# Design review: a nanobody against a putative TetR family regulator

The surface this nanobody covers is mostly helical. It runs from the target's N-terminus, across a helix that presents histidine, leucine and arginine close together, to a largely nonpolar patch from later in the chain. The target is a putative TetR family transcriptional regulator from Actinomycetes.

Target sequence: MGSAERLIASMQELLWERGYSGTSPRAVQEMADVGQGSMYHHFQGKADLAVAAEHLMGRELQTQINERLSSGQTTVDKIAAFLTIDEHVLRGCRLGRLVQDTEVASNDELRAPIQTMFVWIQQNIASTLEDGRSNGEIRPDANIEALAATILAVRQGAYVLARAAQSEEPFRKAADGLIEMLTHGVCV

Starting nanobody: QVQLQESGGGLVQAGGSLRVSCAASGRLSEIYDIAWFRQAPGKEREFLAAMLSFDDTVYGDSVRGRFTISRDYAKNSVDLQLDGLRPEDTAVYYCAAILIGLFSEDPESFAYWGQGTQVTVSS

Every structure and binding outcome here comes from prediction, and none is measured. Residues are numbered sequentially along each chain, without an antibody numbering scheme.

In the starting model, the binder's CDR1 spans target Glu5 and Arg59, CDR2 reaches from target His55 to the patch around Met117, and CDR3 lies against target Ile8, Phe43 and Leu56. All mutations are in the binder.

## 1. p.Leu28Ile and p.Phe54Asn

Leu28 in CDR1 rests on target Met1 and Glu5, while Phe54 in CDR2 sits against target Gly58, Pro113, Thr116, Met117 and Trp120. The predicted verdict on the pair: probably a worse binder.

The variant has no reliable pose, so its contacts cannot be read. Trading an aromatic ring for a small amide in a nonpolar patch is a plausible cost, but the two mutations are not separated here. The starting design stays.

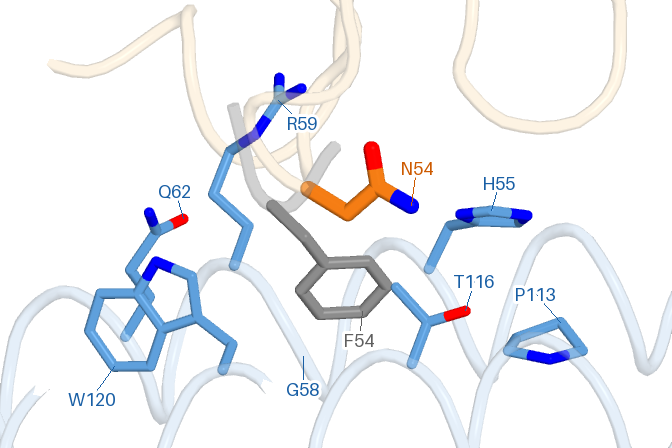
The p.Phe54Asn variant laid onto the earlier pose, with the old side chain gray, the new one orange and target residues, including Pro113, Thr116 and Trp120, blue. Dashes in these pictures mark polar contacts in a single prediction; the text follows the consensus of the predictions, so the two can differ.

## 2. p.Tyr32Asn and p.Ile100Pro

Tyr32 in CDR1 hydrogen-bonds to target Glu5 and, through its backbone, to Arg59. Ile100 in CDR3 lies on target His55, Leu56 and Arg59. In the prediction, mutating both seems to hurt binding.

No dependable placement emerges, and neither mutation is kept. Asparagine may be too short to reach the glutamate, and proline may distort the loop; either could be responsible.

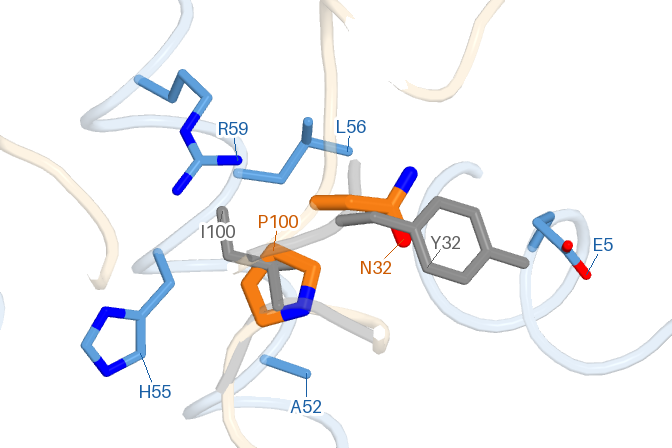
The p.Tyr32Asn and p.Ile100Pro mutations overlaid on the earlier pose, beside target Glu5, His55, Leu56 and Arg59.

## 3. p.Leu28Gly

This step removes the CDR1 side chain that touches target Met1 and Glu5. The p.Leu28Gly form is predicted to grip the target more tightly, and it becomes the best design so far.

Gly28 makes no lasting contact. Elsewhere, binder Tyr32 now leans on target Glu5 and binder Leu99 reaches target Ala4, while framework Tyr73 loses its hydrogen bond to target Gln62. The benefit is probably indirect, with glycine letting neighbouring residues settle closer.

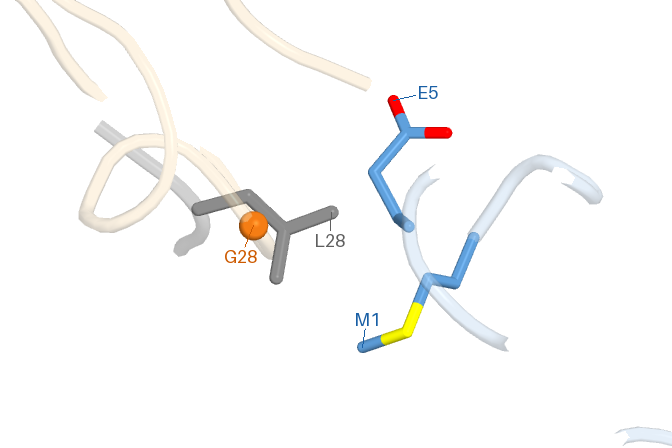
The p.Leu28Gly site beside target Met1 and Glu5.

## 4. p.Tyr32Asp

Binder Tyr32 now both lies against and hydrogen-bonds to target Glu5, and its backbone still bonds to Arg59. The computed assessment of aspartate here: probably a much worse binder.

The model finds no convincing pose, and Tyr32 stays. Aspartate gives up the ring and its reach while bringing a negative charge toward a glutamate, so lost contact and repulsion may both contribute.

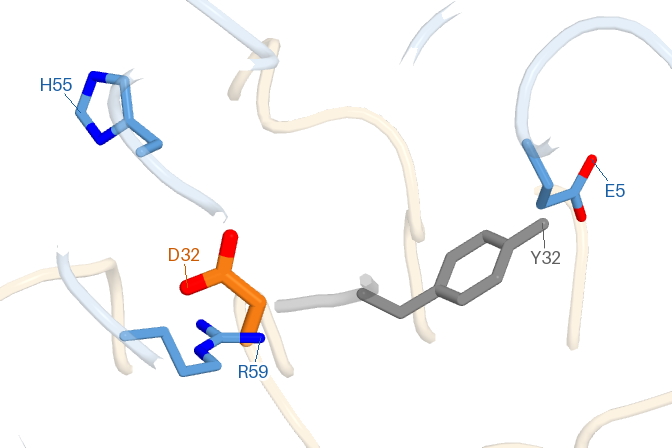
The p.Tyr32Asp variant placed on the earlier pose, with target Glu5, His55 and Arg59.

## 5. p.Leu99Phe and p.Ile100Phe

In CDR3, Leu99 touches target Ala4 and Ile8, and Ile100 covers target His55, Leu56 and Arg59. As modelled, making both aromatic seems to hurt binding badly.

The resulting pose is too uncertain to interpret. Both positions remain hydrophobic, which suggests a problem of size or shape, although this step cannot say at which one. The pair is dropped.

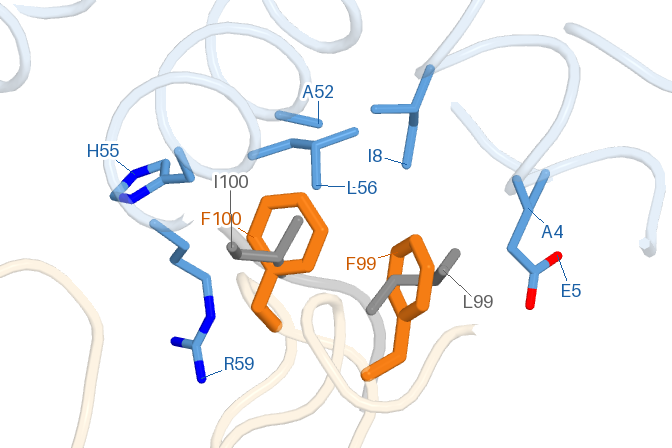
The p.Leu99Phe and p.Ile100Phe sites with target Ala4, Ile8, His55, Leu56 and Arg59.

## 6. p.Tyr32Arg and p.Ile100Thr

Binder Tyr32, which engages target Glu5 and Arg59, becomes positively charged, and binder Ile100, on target His55, Leu56 and Arg59, becomes smaller and polar. This form is expected to hold the target far less tightly.

Again there is no trustworthy pose. Arginine could in principle pair with target Glu5, but it would also lie near target Arg59, and threonine offers less nonpolar surface. The blame cannot be divided, and neither mutation is kept.

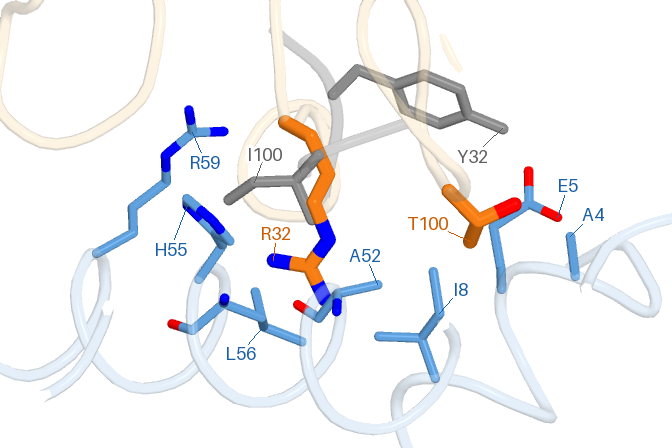
The p.Tyr32Arg and p.Ile100Thr mutations superimposed on the earlier pose, near target Glu5, His55, Leu56 and Arg59.

## 7. p.Glu30Asp

Glu30 in CDR1 hydrogen-bonds to target Arg59 through its backbone. The prediction for shortening it: probably a neutral change.

Asp30 keeps that bond, although binder Tyr32 no longer presses on target Glu5. A main-chain interaction should depend little on side-chain length, which may explain the tolerance. Glu30 is retained.

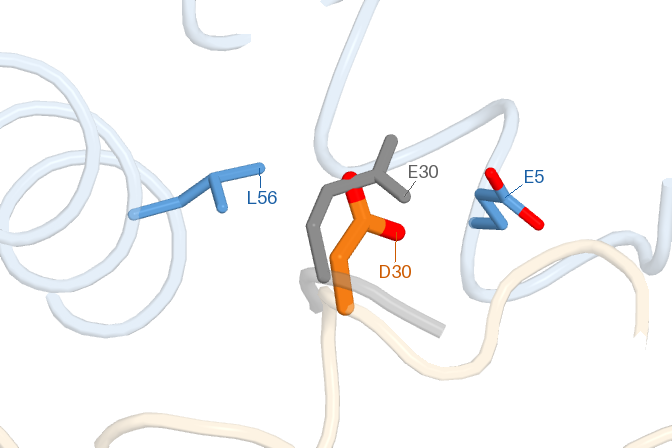
The p.Glu30Asp site with target Glu5 and Leu56.

## 8. p.Gly101Ala and p.Leu102Arg

In CDR3, Gly101 only grazes target His55, and Leu102 rests on target Phe43. In the model, the two mutations seem to help binding greatly, and both enter the best design so far.

Ala101 sits against target Ala52 and His55. Arg102 keeps the Phe43 contact and adds a salt bridge to target Asp48. Binder Ile31 also gains contact with target Ile8 and binder Leu99 with target Glu5, while binder Glu30 comes near the like-charged target Glu60.

Arginine probably suits this spot because its long stem can replace leucine's packing while its tip reaches the acid. Alanine's methyl group may fill a small gap. Neither is tested alone, so the credit belongs to the pair.

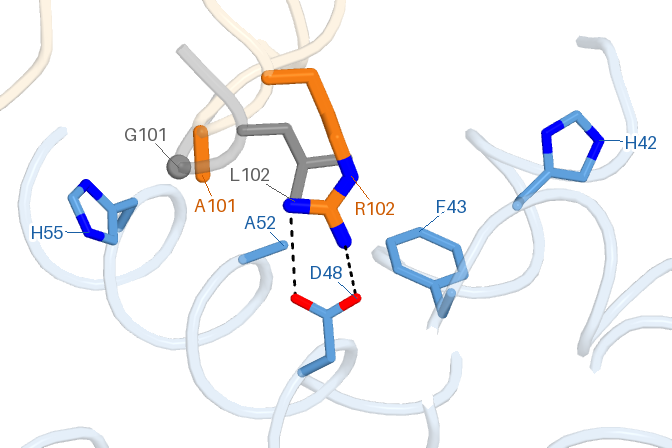
The p.Gly101Ala and p.Leu102Arg sites with target Phe43, Asp48, Ala52 and His55.

## 9. p.Ile31Phe

Ile31 in CDR1 contacts target Glu5, Ile8 and Leu56. The p.Ile31Phe form has a tighter predicted grip and is carried forward.

Phe31 keeps those partners and extends to target Met1 and Ala9. Binder Glu30 is no longer close to target Glu60, and binder Leu99 loses touch with target Glu5. The likely gain is that the ring covers more of the nonpolar surface where the two target helices meet.

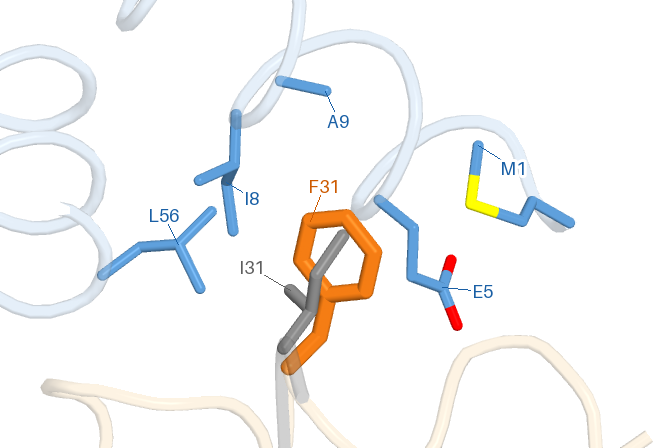
The p.Ile31Phe site among target Met1, Glu5, Ile8, Ala9 and Leu56.

## 10. p.Leu99Phe

Binder Leu99, against target Ala4 and Ile8, is now mutated alone. The computed verdict: probably a far worse binder.

Phe99 touches target Ala4, Glu5 and Ile8. Framework Tyr73 reaches target Asn66 and binder Arg102 bonds to the backbone of target His42, but binder Tyr32 loses its packing on target Glu5. These contacts do not explain so large a drop, though the ring may crowd its neighbours. Leu99 stays, and this mutation may account for at least part of the result in step 5.

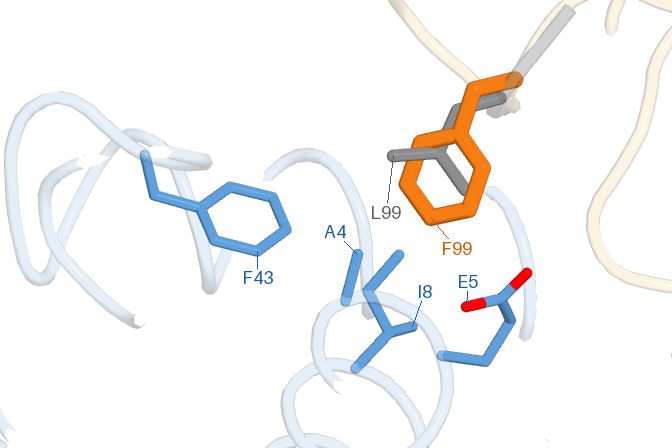
The p.Leu99Phe site with target Ala4, Glu5, Ile8 and Phe43.

## 11. p.Ser53Thr

Ser53 in CDR2 touches target His55 and hydrogen-bonds to it. By prediction, threonine here seems binding-neutral.

Thr53 makes the same contacts, presumably because the hydroxyl survives and the added methyl finds nothing new to touch. The best design so far keeps Ser53.

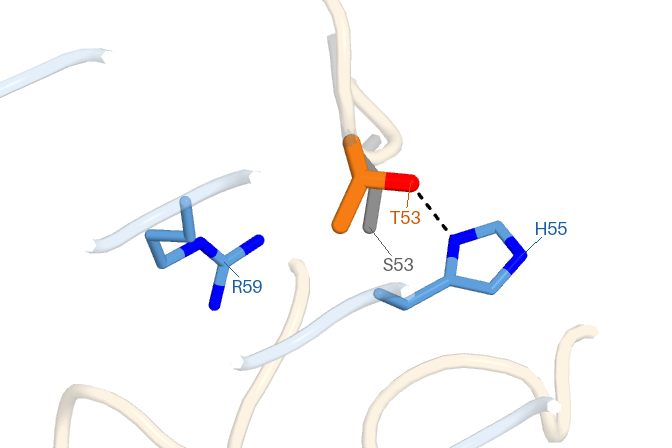
The p.Ser53Thr site beside target His55 and Arg59.

## 12. p.Ala101Asn

Ala101 in CDR3 lies on target Ala52 and His55. The p.Ala101Asn form is modelled to grip about as tightly as the best design so far.

Asn101 keeps both contacts and adds a hydrogen bond to His55. Binder Tyr73 meets target Asn66, and binder Arg102 bonds to the target His42 backbone. The new bonds may only repay the cost of stripping water from polar groups. Ala101 remains.

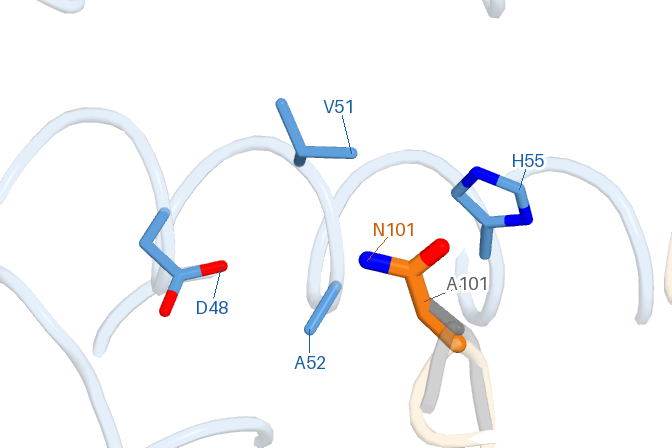
The p.Ala101Asn site with target Asp48, Val51, Ala52 and His55.

## 13. p.Asp55Leu

Binder Asp55 in CDR2 makes only glancing contact with target Gln62 and Trp120. The predicted reading of leucine here: probably a neutral change.

Leu55 is just as peripheral and is not adopted. A nonpolar side chain probably earns nothing unless it comes close enough to bury surface.

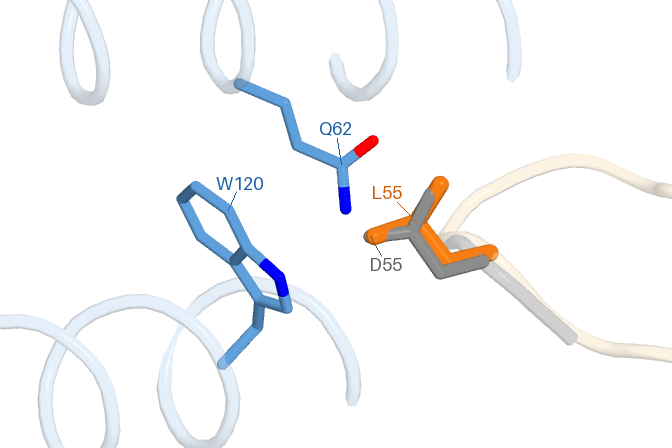
The p.Asp55Leu site with target Gln62 and Trp120.

## 14. p.Ile100Val

Binder Ile100 spans target His55, Leu56 and Arg59, and valine is one carbon smaller. The trim seems to hurt predicted binding.

Val100 loses those contacts and touches target Ala52 instead. New contacts from binder Glu30 to target Leu56 and from binder Tyr73 to target Asn66 do not compensate. Isoleucine's extra reach appears to matter on this helix, and it stays.

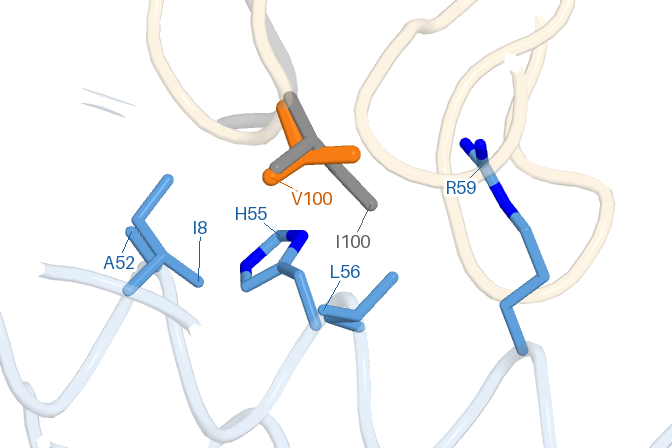
The p.Ile100Val site with target Ala52, His55, Leu56 and Arg59.

## 15. p.Phe54Ser

In the best design so far, Phe54 in CDR2 nestles among target His55, Gly58, Pro113, Thr116 and Met117. The serine form is predicted to grip less tightly.

Ser54 merely brushes target Gln62, Thr116, Met117 and Trp120, although binder Arg102 gains a bond to the target His42 backbone. Leaving the nonpolar patch uncovered is the likely cost, consistent with step 1. Phe54 is kept.

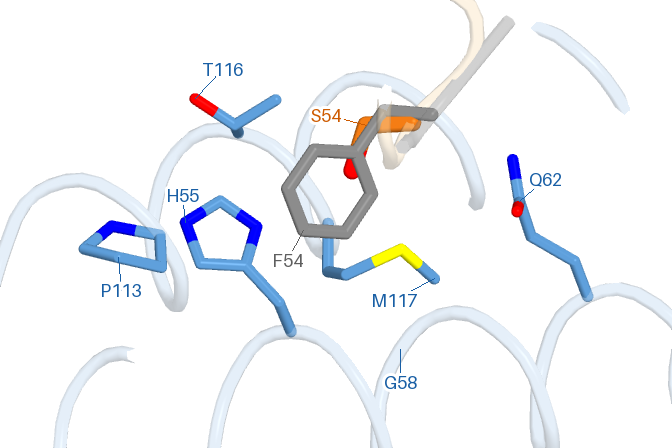
The p.Phe54Ser site with target His55, Gly58, Pro113, Thr116 and Met117.

## 16. p.Ser53Lys

Lysine replaces the small binder side chain that touches and hydrogen-bonds to target His55. The computed assessment: probably a worse binder.

Lys53 still lies against His55 but loses the hydrogen bond, while framework Tyr73 gains one to target Asn66. Since threonine is tolerated, the missing hydroxyl is a plausible cause, as are added bulk and positive charge near target Arg59. Ser53 stays.

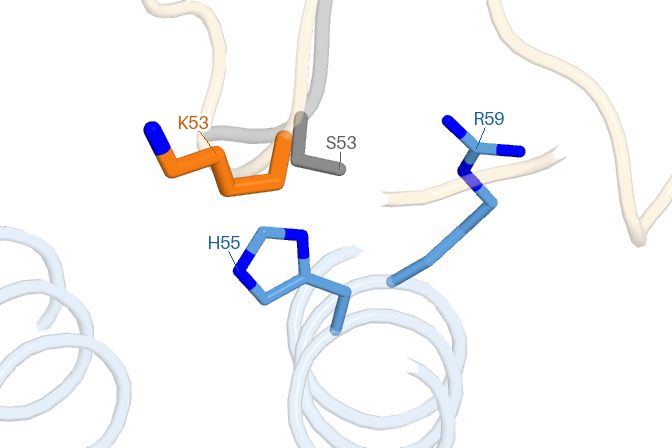
The p.Ser53Lys site beside target His55 and Arg59.

## The resulting design

The overall best is the design from step 9, carrying p.Leu28Gly, p.Ile31Phe, p.Gly101Ala and p.Leu102Arg. It is predicted to bind far better than the start, and its interface is modelled with confidence.

Final nanobody: QVQLQESGGGLVQAGGSLRVSCAASGRGSEFYDIAWFRQAPGKEREFLAAMLSFDDTVYGDSVRGRFTISRDYAKNSVDLQLDGLRPEDTAVYYCAAILIARFSEDPESFAYWGQGTQVTVSS

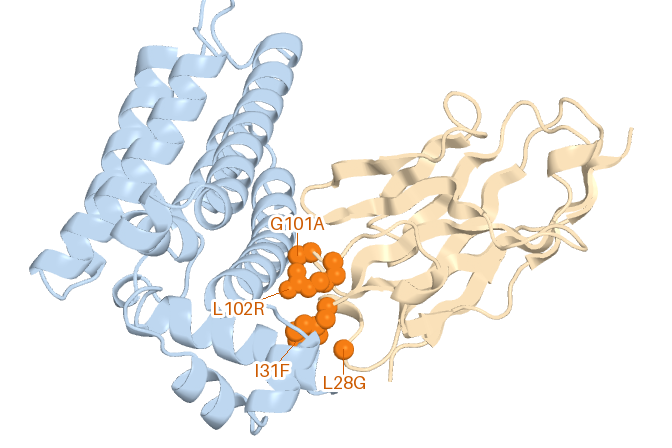
The whole final complex, with the target pale blue, the binder pale orange and the side chains that differ from the start as orange spheres.

## What this target wants

The predictions favor closely fitted nonpolar side chains at the binder's core positions: phenylalanine at 31 over target Ile8, Ala9 and Leu56, phenylalanine at 54 by target Pro113 and Met117, leucine at 99 on target Ala4 and Ile8, and isoleucine at 100 across target His55, Leu56 and Arg59.

Around that core, they favor binder Tyr32 against target Glu5 and a small hydroxyl residue at 53 for target His55. Binder Ala101 and Arg102 are favored as a pair, with the arginine reaching target Asp48, and asparagine also serves at 101. Glycine is preferred to leucine at 28. The salt bridge from binder Asp33 to target Arg59 is present in both the starting and final designs but is untested, and binder positions 30 and 55 tolerate the one replacement tried at each.

The predictions argue against aspartate at 32, lysine at 53, a small polar residue at 54, phenylalanine at 99 and a shorter side chain at 100. Size has to be judged site by site, since the same ring that improves predicted binding at 31 sharply weakens it at 99.